A binder for this site on Rhodococcus chorismate mutase must satisfy several kinds of chemistry at once. The helices present nonpolar side chains among charged ones, and the adjoining loop offers backbone groups for hydrogen bonding. The problem for an antibody Fv is to cover the nonpolar surface without leaving buried polar groups unpaired.

Target sequence: MTAVAEPGTTDSELPRLRADIDGLDAELLAVVRRRIALERRIGQLRVGTGAPRVTHAHDMSVIRRYAAELGEDGTALALVLLRLR

Starting Fv: VH: EVQLVESGGGLVQPGGSLRLSCAASGFTYDSPNTNWVRQAPGKGLEWVGQIILFKYLSTTHYAESVKGRFTISRDDSKNSLYLQMNSLKTEDTAVYYCARSDIDGSSPMEYWGQGTTVTVSS VL: DIVMTQTPLSLSVTPGQPASISCKSSQSLLYEDGEIYLNWVLQKPGQSPQRLIYEASKRDSGVPDRFSGSGSGTDFTLKISRVEAEDVGVYYCMQDFDDFTFGQGTKLEIK

Backbone model:
């Protein structure tokens, strides 16, 4: 049931992979913040011209795109992103 | 086999309240994109409101004619959605349908229930 | 609000003949993703509505190929190449670009 870890490989590889994930998480958060800022600016420009801030078509387009890549978890991610704006 | 069943319709006086249910079975997704649509006697279809759900996340939208009076919610212990209707008016008299689609397909109202009748009359 | 205008509101057709229903929206239903947010719904007598066409031209499963949808922007058409008795009912176009709006309906009858 429990596999014996290979010396040297597990000890050095695991901390390295965790550091890599930490870096990816930082990048992901930065991209999300940038996306929020862009969505807010787009909404401001649209309201300034008398257009609706957002539309159902836009929201469904985002949901569809994320669901196509990640299935139901993509749907959840899209809904969070739409809520954050 | 996908099924949607509305229930909870009945006769109510103006100013009253009524809660409709939309029970779903045969769906493989946890959080459907669900709309309520109504049809007054002898009239066409009129959209009432929408809920898009996934787990604890949701967004709702309502037609202007019902905004502030109607609320769409989910029964956490059952795979059902509710339409809470408050401050009912005679013009709310209609057959009420729930219509549902898969959220990842984004195309609306793929499946329709049989409808439940609401009559608002003195 | 996006207004949907159908013409004609009533249509009487000899079986086997074609039928055409027009739907016009007060603004474009084409979104930046290239998708068209226009649907067609049929309500047969005494029945619940059923979707026929989504994304302007895509038939739902089980819908006969004599039904076709077309159009983009603001002008849309539902065509039935050869009307059959089972096609009787009220046809609605419906936009899902900004909330949801139905057309007034077109009643199809057989002569």
């Amino acid at each position: 049931m429990t596999a014996v870890a290979e010396p040297g490989t597990t000890d050095s590889e695991l901390p390295r992979l965790r550091a890599d994930i930490d870096g990816l998480d930082a990048e992901l958060l930065a991209v999300v913040r940038r996306r929020i800022a862009l969505e807010r600016r787009i909404g401001q420009l649209r309201v300034g011209t008398g257009a609706p801030r957002v539309t159902h078509a836009h929201d469904m387009s985002v949901i569809r795109r994320y669901a196509a890549e990640l299935g139901e978890d993509g749907t959840a991610l899209a809904l969070v992103l739409l809520r954050l704006r | 086999e996908v099924q949607l069943v509305e229930s909870g319709g009945g006769l109510v006086q103006p100013g009253g309240s009524l809660r409709l249910s939309c029970a779903a079975s045969g769906f493989t997704y946890d959080s459907p994109n669900t709309n309520w649509v109504r049809q007054a006697p002898g009239k066409g279809l009129e959209w009432v409101g929408q809920i898009i759900l996934f787990k604890y996340l949701s967004t709702t939208h309502y037609a202007e004619s019902v905004k502030g009076r109607f609320t769409i919610s989910r029964d956490d212990s059952k795979n059902s959605l509710y339409l809470q209707m408050n401050s009912l008016k005679t013009e709310d008299t209609a057959v009420y349908y729930c219509a549902r689609s898969d959220i990842d397909g984004s195309s609306p109202m793929e499946y329709w229930g049989q409808g439940t009748t609401v009559t608002v009359s003195s | 609000d996006i207004v949907m205008t159908q013409t004609p509101l009533s249509l009487s057709v000899t079986p086997g003949q074609p039928a055409s229903i027009s739907c016009k929206s007060s603004q474009s239903l084409l979104y930046e993703d290239g998708e068209i947010y226009l649907n067609w719904v049929l309500q047969k007598p005494g029945q619940s509505p059923q979707r026929l066409i989504y994304e302007a031209s895509k038939r739902d499963s089980g819908v006969p190929d004599r039904f076709s949808g077309s159009g983009s922007g603001t002008d849309f058409t539902l065509k039935i190449s050869r009307v059959e008795a089972e096609d009787v009912g009220v046809y609605y176009c419906m936009q899902d670009f900004d909330d949801f709006t139905f057309g007034q309906g077109t009643k199809l009858e057989i002569k």

Every structure and binding outcome here comes from computational assessment of a predicted interface, not from measurement. Antibody residues are marked HC (heavy chain) or LC (light chain) and numbered sequentially along each chain; unmarked residues belong to the target. Each mutant is compared with its parent, the best design so far.

## Mutant 1

HC D30G + LC D33Y + LC D96E is predicted to bind more weakly than the starting Fv, which remains the parent. The changes remove two carboxylates and lengthen a third acidic side chain, but neither antibody is placed reliably enough for contacts to explain the loss.

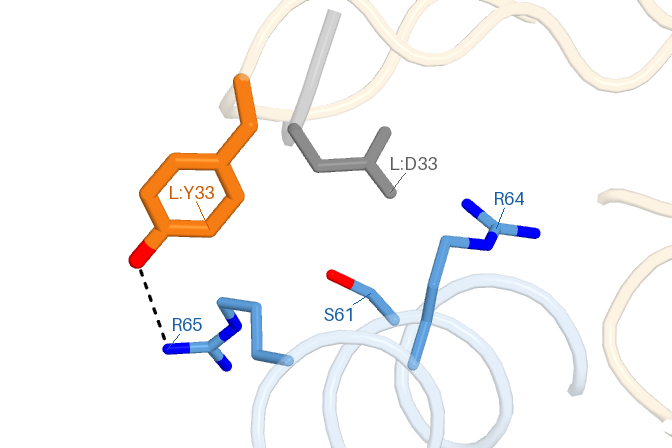
LC D33Y near target Ser61, Arg64 and Arg65, with the old side chain gray, the new one orange and target residues blue. The close-ups each come from a single predicted structure, whose polar contacts are dashed; some don't hold up in repeat predictions, and the text doesn't count them.

## Mutant 2

HC I52M + HC F54M leaves predicted affinity about the same and is not kept. Flexible methionines replace a branched and an aromatic side chain in CDR-H2, and the binding geometry stays uncertain.

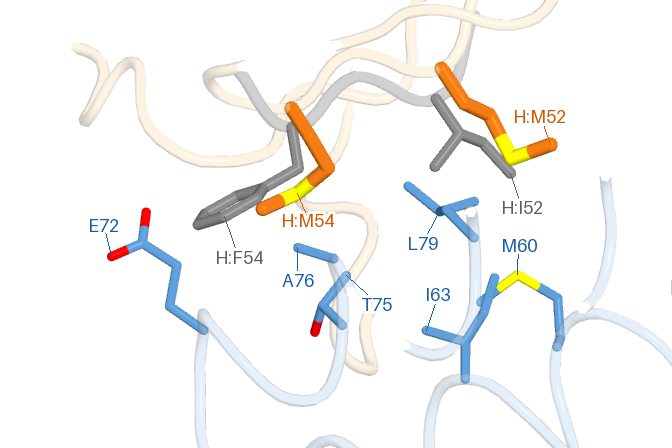
HC I52M + HC F54M near target Met60, Ile63, Glu72 and Leu79.

## Mutant 3

HC D30N + HC D104Y is expected to enhance affinity and becomes the parent. A defined complex now emerges: HC Asn30 hydrogen-bonds to Glu72, while HC Tyr104 in CDR-H3 lies against Thr75 and hydrogen-bonds to it. Removing two negative charges may ease the approach to Glu72, and the ring adds packing surface, but neither change is tested alone.

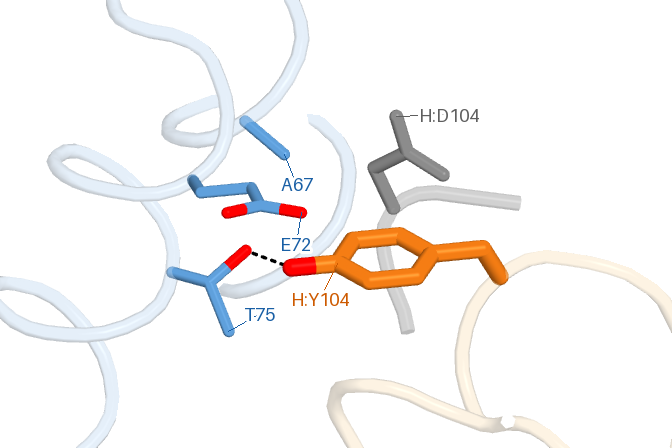
HC D104Y with target Ala67, Glu72 and Thr75.

## Mutant 4

HC S58E + HC I103V + LC F97L is expected to reduce affinity and is discarded. In the parent, HC Ser58 grazes Arg83, HC Ile103 rests on Met60 and Ile63, and LC Phe97 covers Thr55 and Ala57. The mutant has no dependable orientation. Shrinking two nonpolar side chains may cost packing, although the added charge could also contribute.

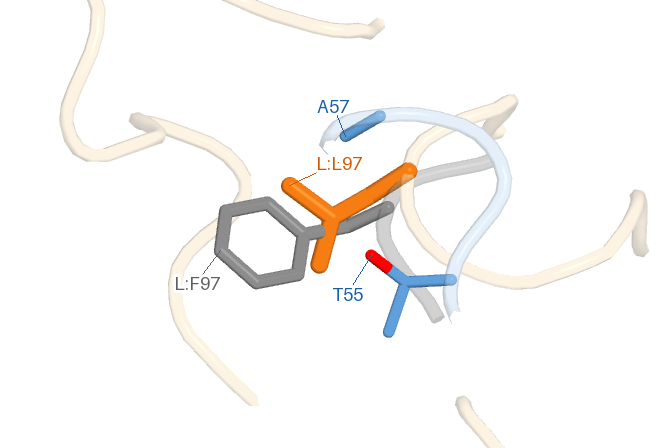
LC F97L beside target Thr55 and Ala57.

## Mutant 5

With LC D96Y + LC F97L, predicted affinity hardly moves, and the parent stays. LC Tyr96 still meets His56 but lacks the aspartate's backbone hydrogen bond. LC Leu97 keeps the main-chain bonds to His56 and Ala57 while losing Thr55, and CDR-L1 loses its packing against Ser61. Leucine thus seems tolerable in this pairing, perhaps because main-chain bonds need no particular side chain.

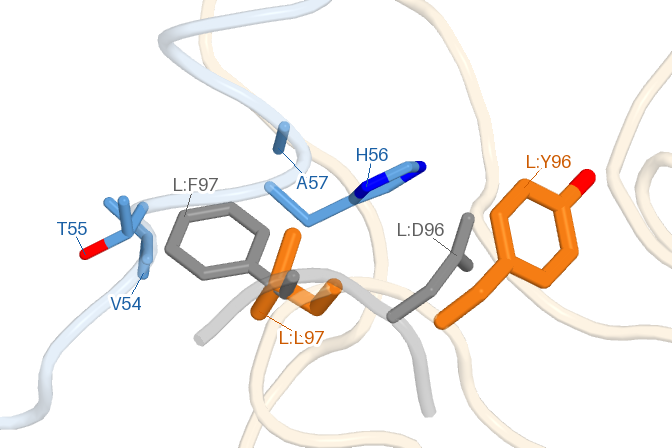
LC D96Y + LC F97L along target Val54, Thr55, His56 and Ala57.

## Mutant 6

HC G105S is predicted to bind more tightly and is carried forward. Neither residue makes a lasting target contact, although HC Leu57 gains packing against Leu79. Serine allows fewer backbone conformations than glycine, so it may act indirectly by steadying CDR-H3.

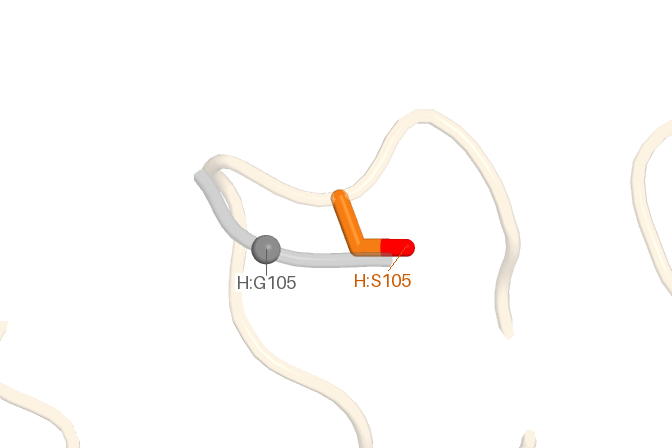
HC G105S, with no target residue near enough to show.

## Mutant 7

HC F54R + LC D96N + LC D99I is predicted to bind far more weakly and is rejected. The parent's HC Phe54 lies across Glu72, Thr75, Ala76 and Leu79, while LC Asp96 meets His56 and LC Asp99 meets Pro52. The mutant cannot be placed with confidence. A charged guanidinium probably suits the largely nonpolar phenylalanine site poorly, but the light-chain changes may share the blame.

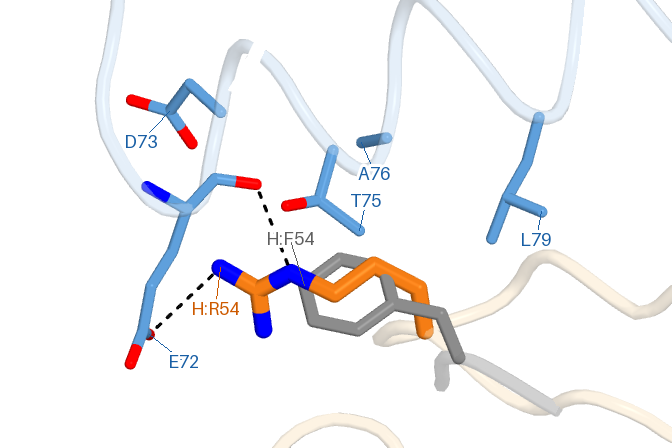
HC F54R facing target Glu72, Thr75, Ala76 and Leu79.

## Mutant 8

HC F54K + HC L57M + LC D98N is expected to reduce affinity sharply, so the parent stands. Again a charge replaces HC Phe54, and again no reliable complex forms. The changes also alter HC Leu57, which covers Ala76, Leu79 and Val80, and neutralize LC Asp98, the salt-bridge partner of Arg46. Any of these could matter.

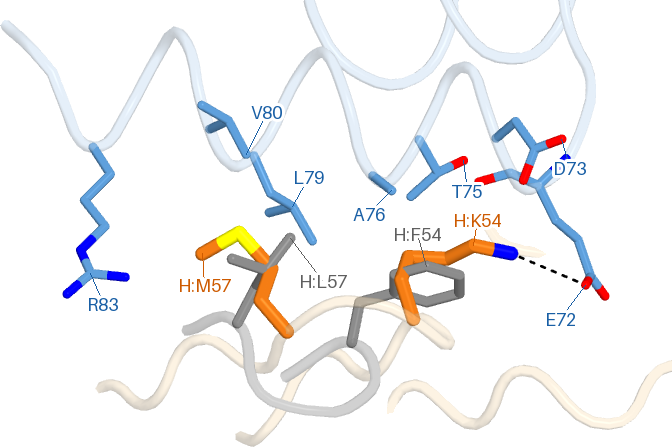
HC F54K + HC L57M near target Glu72, Ala76, Leu79 and Val80.

## Mutant 9

LC D96S is expected to enhance affinity and is retained. The aspartate packs against His56 and makes a backbone hydrogen bond to it, whereas serine only brushes His56 and Ala57. Meanwhile, Leu79 exchanges HC Leu57 for HC Ile103 as a packing partner. These contacts do not readily explain the gain; one possibility is relief of charge crowding in an acidic CDR-L3.

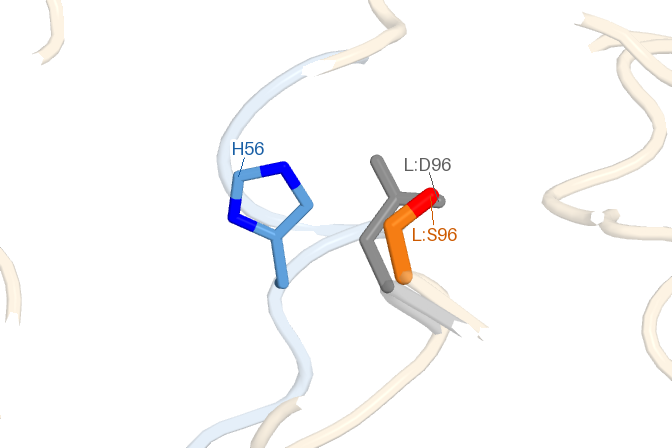
LC D96S beside target His56.

## Mutant 10

HC P32S + LC I36T + LC F97Y is predicted to bind more tightly and becomes the parent. The first two positions have no persistent target contact before or after, and LC Tyr97 preserves the phenylalanine's packing and main-chain bonds.

The differences lie elsewhere. LC Glu35 gains a salt bridge to Arg64, HC Ser106 gains a backbone hydrogen bond to His56, and HC Leu57 recovers Leu79, while HC Ile103 and LC Asp33 lose packing. The loops may settle more favorably, though no single change can be credited.

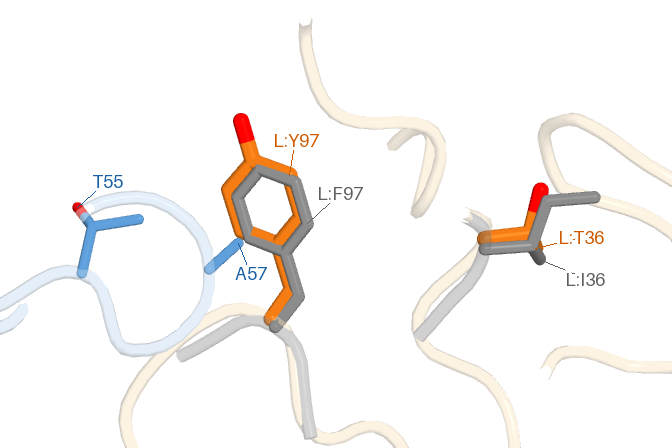
LC I36T + LC F97Y with target Thr55 and Ala57.

## Mutant 11

HC Q50L + LC D98I is expected to reduce affinity and is dropped. Either residue at HC position 50 only skims His56. LC Ile98 packs against Pro52 and Thr55 but cannot replace the aspartate's salt bridge to Arg46, and its neighbors LC Tyr97 and LC Asp99 lose packing. The missing charge pair is a plausible cause.

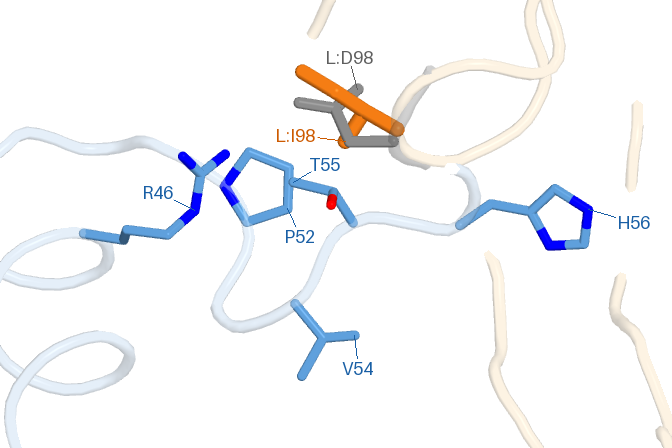
LC D98I among target Arg46, Pro52, Thr55 and His56.

## Mutant 12

HC F54S is predicted to bind much more weakly and is not kept. Serine scarcely reaches Thr75, Ala76 and Leu79, which the ring covers in the parent. HC Lys55 also loses its salt bridge to Glu72, HC Leu57 loses Ala76, and HC Tyr104 loses Ile63; a few new contacts elsewhere do not compensate. This single change isolates the phenylalanine's importance and suggests that it also holds neighboring contacts in place.

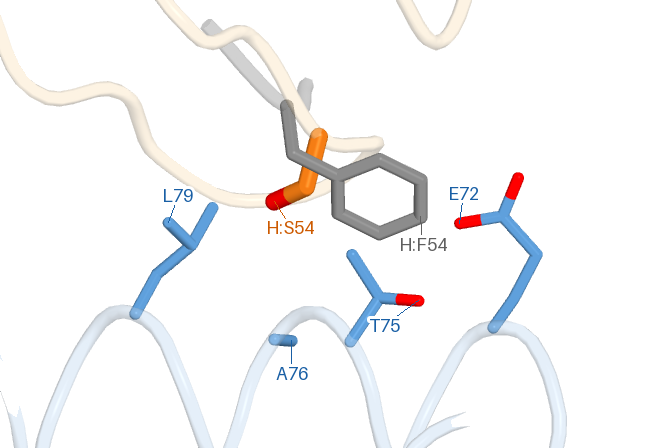
HC F54S opposite target Glu72, Thr75, Ala76 and Leu79.

## Mutant 13

For HC F54W + LC Y31M, the prediction is weaker binding, and the parent remains. Tryptophan covers the same residues as phenylalanine and adds a hydrogen bond to the Glu72 backbone. LC Met31 retains Ala57 and His58 but loses the tyrosine's hydrogen bond to His58 and its contact with Ser61. Those losses may explain the result, although the larger indole could also fit less well.

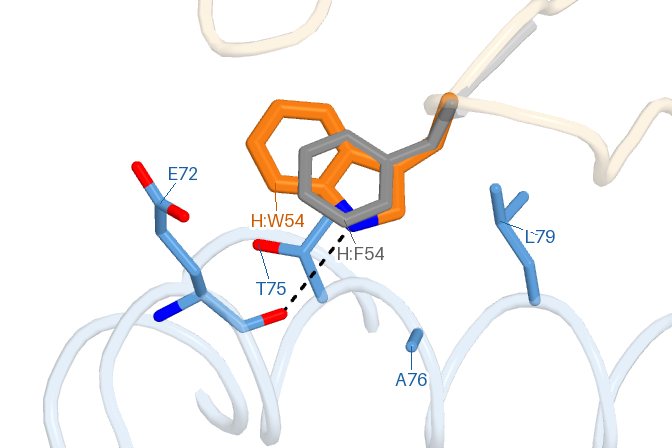
HC F54W with target Glu72, Thr75, Ala76 and Leu79.

## Mutant 14

LC S96L is expected to leave affinity essentially unchanged, so serine stays. Both residues make only glancing contact with His56 and Ala57, and a new backbone hydrogen bond from HC Ser58 to Arg83 brings no evident benefit. The gain in mutant 9 therefore seems to reflect removal of aspartate more than any special property of serine.

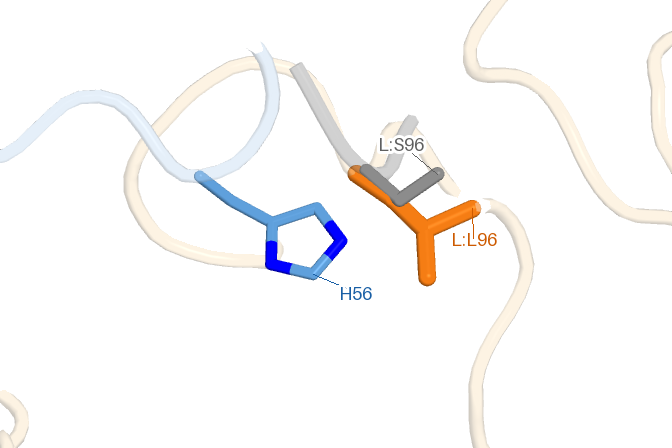
LC S96L next to target His56.

## Mutant 15

HC I103P + LC E35Y + LC F100P is expected to reduce affinity greatly and is discarded. LC Tyr35 offers Arg64 packing in place of a salt bridge, and LC Pro100 loses the phenylalanine's contact with His56. HC position 103 remains marginal, but nearby HC Tyr104 loses Ile63 and HC Ser106 loses its bond to His56. Proline restricts the backbone and lacks an amide hydrogen, so it may distort both CDR3 loops.

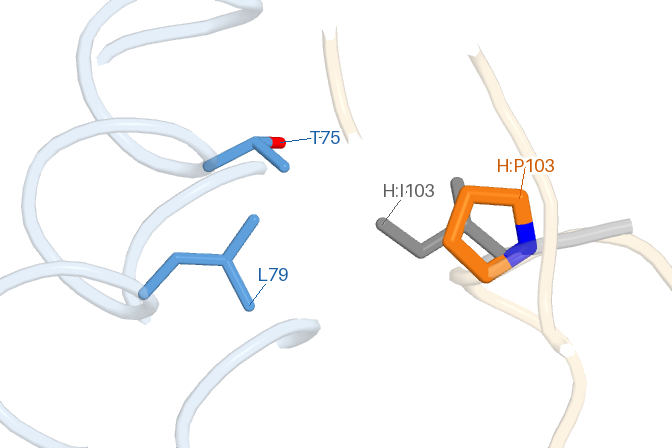
HC I103P near target Thr75 and Leu79.

## Mutant 16

HC S107G is predicted to bind about as tightly as the parent and is not adopted. Neither residue consistently touches the target. The bond from HC Ser106 to His56 disappears, perhaps balanced by new contacts with Ser61, Arg64 and Arg83.

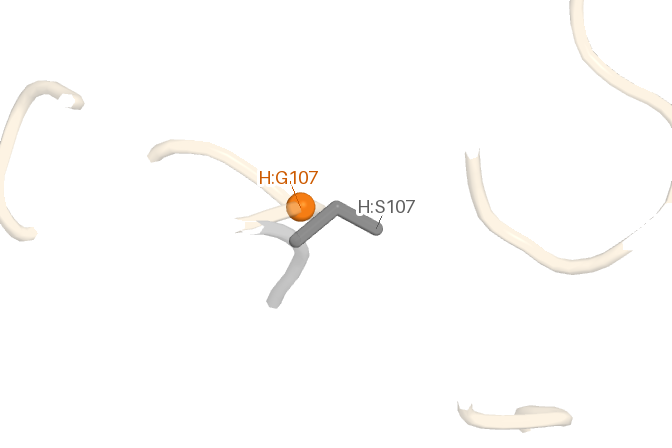
HC S107G, with no target residue within drawing range.

## Mutant 17

LC E35L + LC S96A + LC Y97L is predicted to bind more weakly, leaving the parent in place. LC Leu35 cannot form the salt bridge to Arg64, and LC Ala96 stays peripheral. LC Leu97 keeps its main-chain bonds but loses packing against Thr55 and Ala57. Since the latter two positions tolerate other replacements, the lost salt bridge is a reasonable suspect, possibly together with the lost ring.

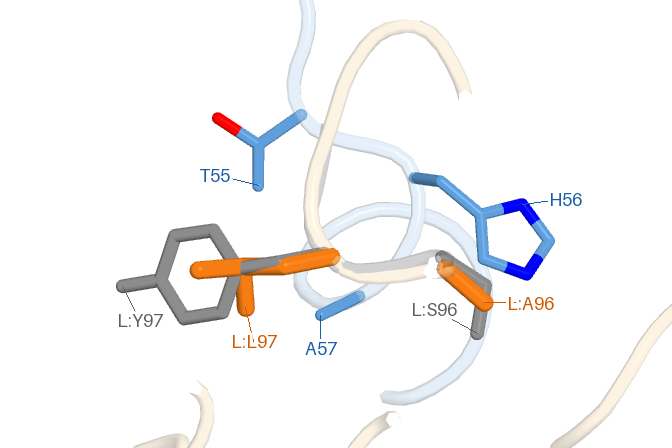
LC S96A + LC Y97L beside target Thr55, His56 and Ala57.

## What the site favors

The best design is mutant 10, which carries HC D30N + HC P32S + HC D104Y + HC G105S + LC I36T + LC D96S + LC F97Y. It is predicted to bind far more tightly than the starting Fv, with moderate confidence in the modelled interface.

Final Fv: VH: EVQLVESGGGLVQPGGSLRLSCAASGFTYNSSNTNWVRQAPGKGLEWVGQIILFKYLSTTHYAESVKGRFTISRDDSKNSLYLQMNSLKTEDTAVYYCARSDIYSSSPMEYWGQGTTVTVSS VL: DIVMTQTPLSLSVTPGQPASISCKSSQSLLYEDGETYLNWVLQKPGQSPQRLIYEASKRDSGVPDRFSGSGSGTDFTLKISRVEAEDVGVYYCMQSYDDFTFGQGTKLEIK

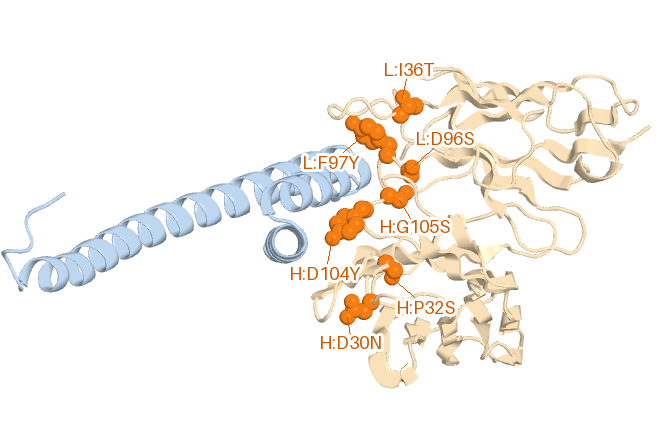
The final complex, with the target pale blue, the antibody pale orange and side chains that differ from the start as orange spheres.

On the helical face, the predictions favor substantial nonpolar side chains. The clearest case is HC Phe54 over Thr75, Ala76 and Leu79. HC Leu57 extends this patch to Val80, HC Ile52 meets Ile63, and HC Tyr104 combines ring packing with a hydrogen bond to Thr75. Around Thr55 through His58, the model places aromatics: LC Tyr31, LC Tyr37, LC Phe100 and LC Tyr97, the last also pairing with the target backbone.

Complementary charges border these patches: LC Asp98 for Arg46, LC Asp33 and LC Glu35 for Arg64, and HC Lys55 for Glu72. The predictions also favor a neutral residue at LC position 96 and serine over glycine at HC position 105. They argue against shrinking HC Phe54 to serine and, less directly because the changes come in groups, against putting a charge there, removing the acidic partners of Arg46 and Arg64, or introducing proline into the CDR3 loops.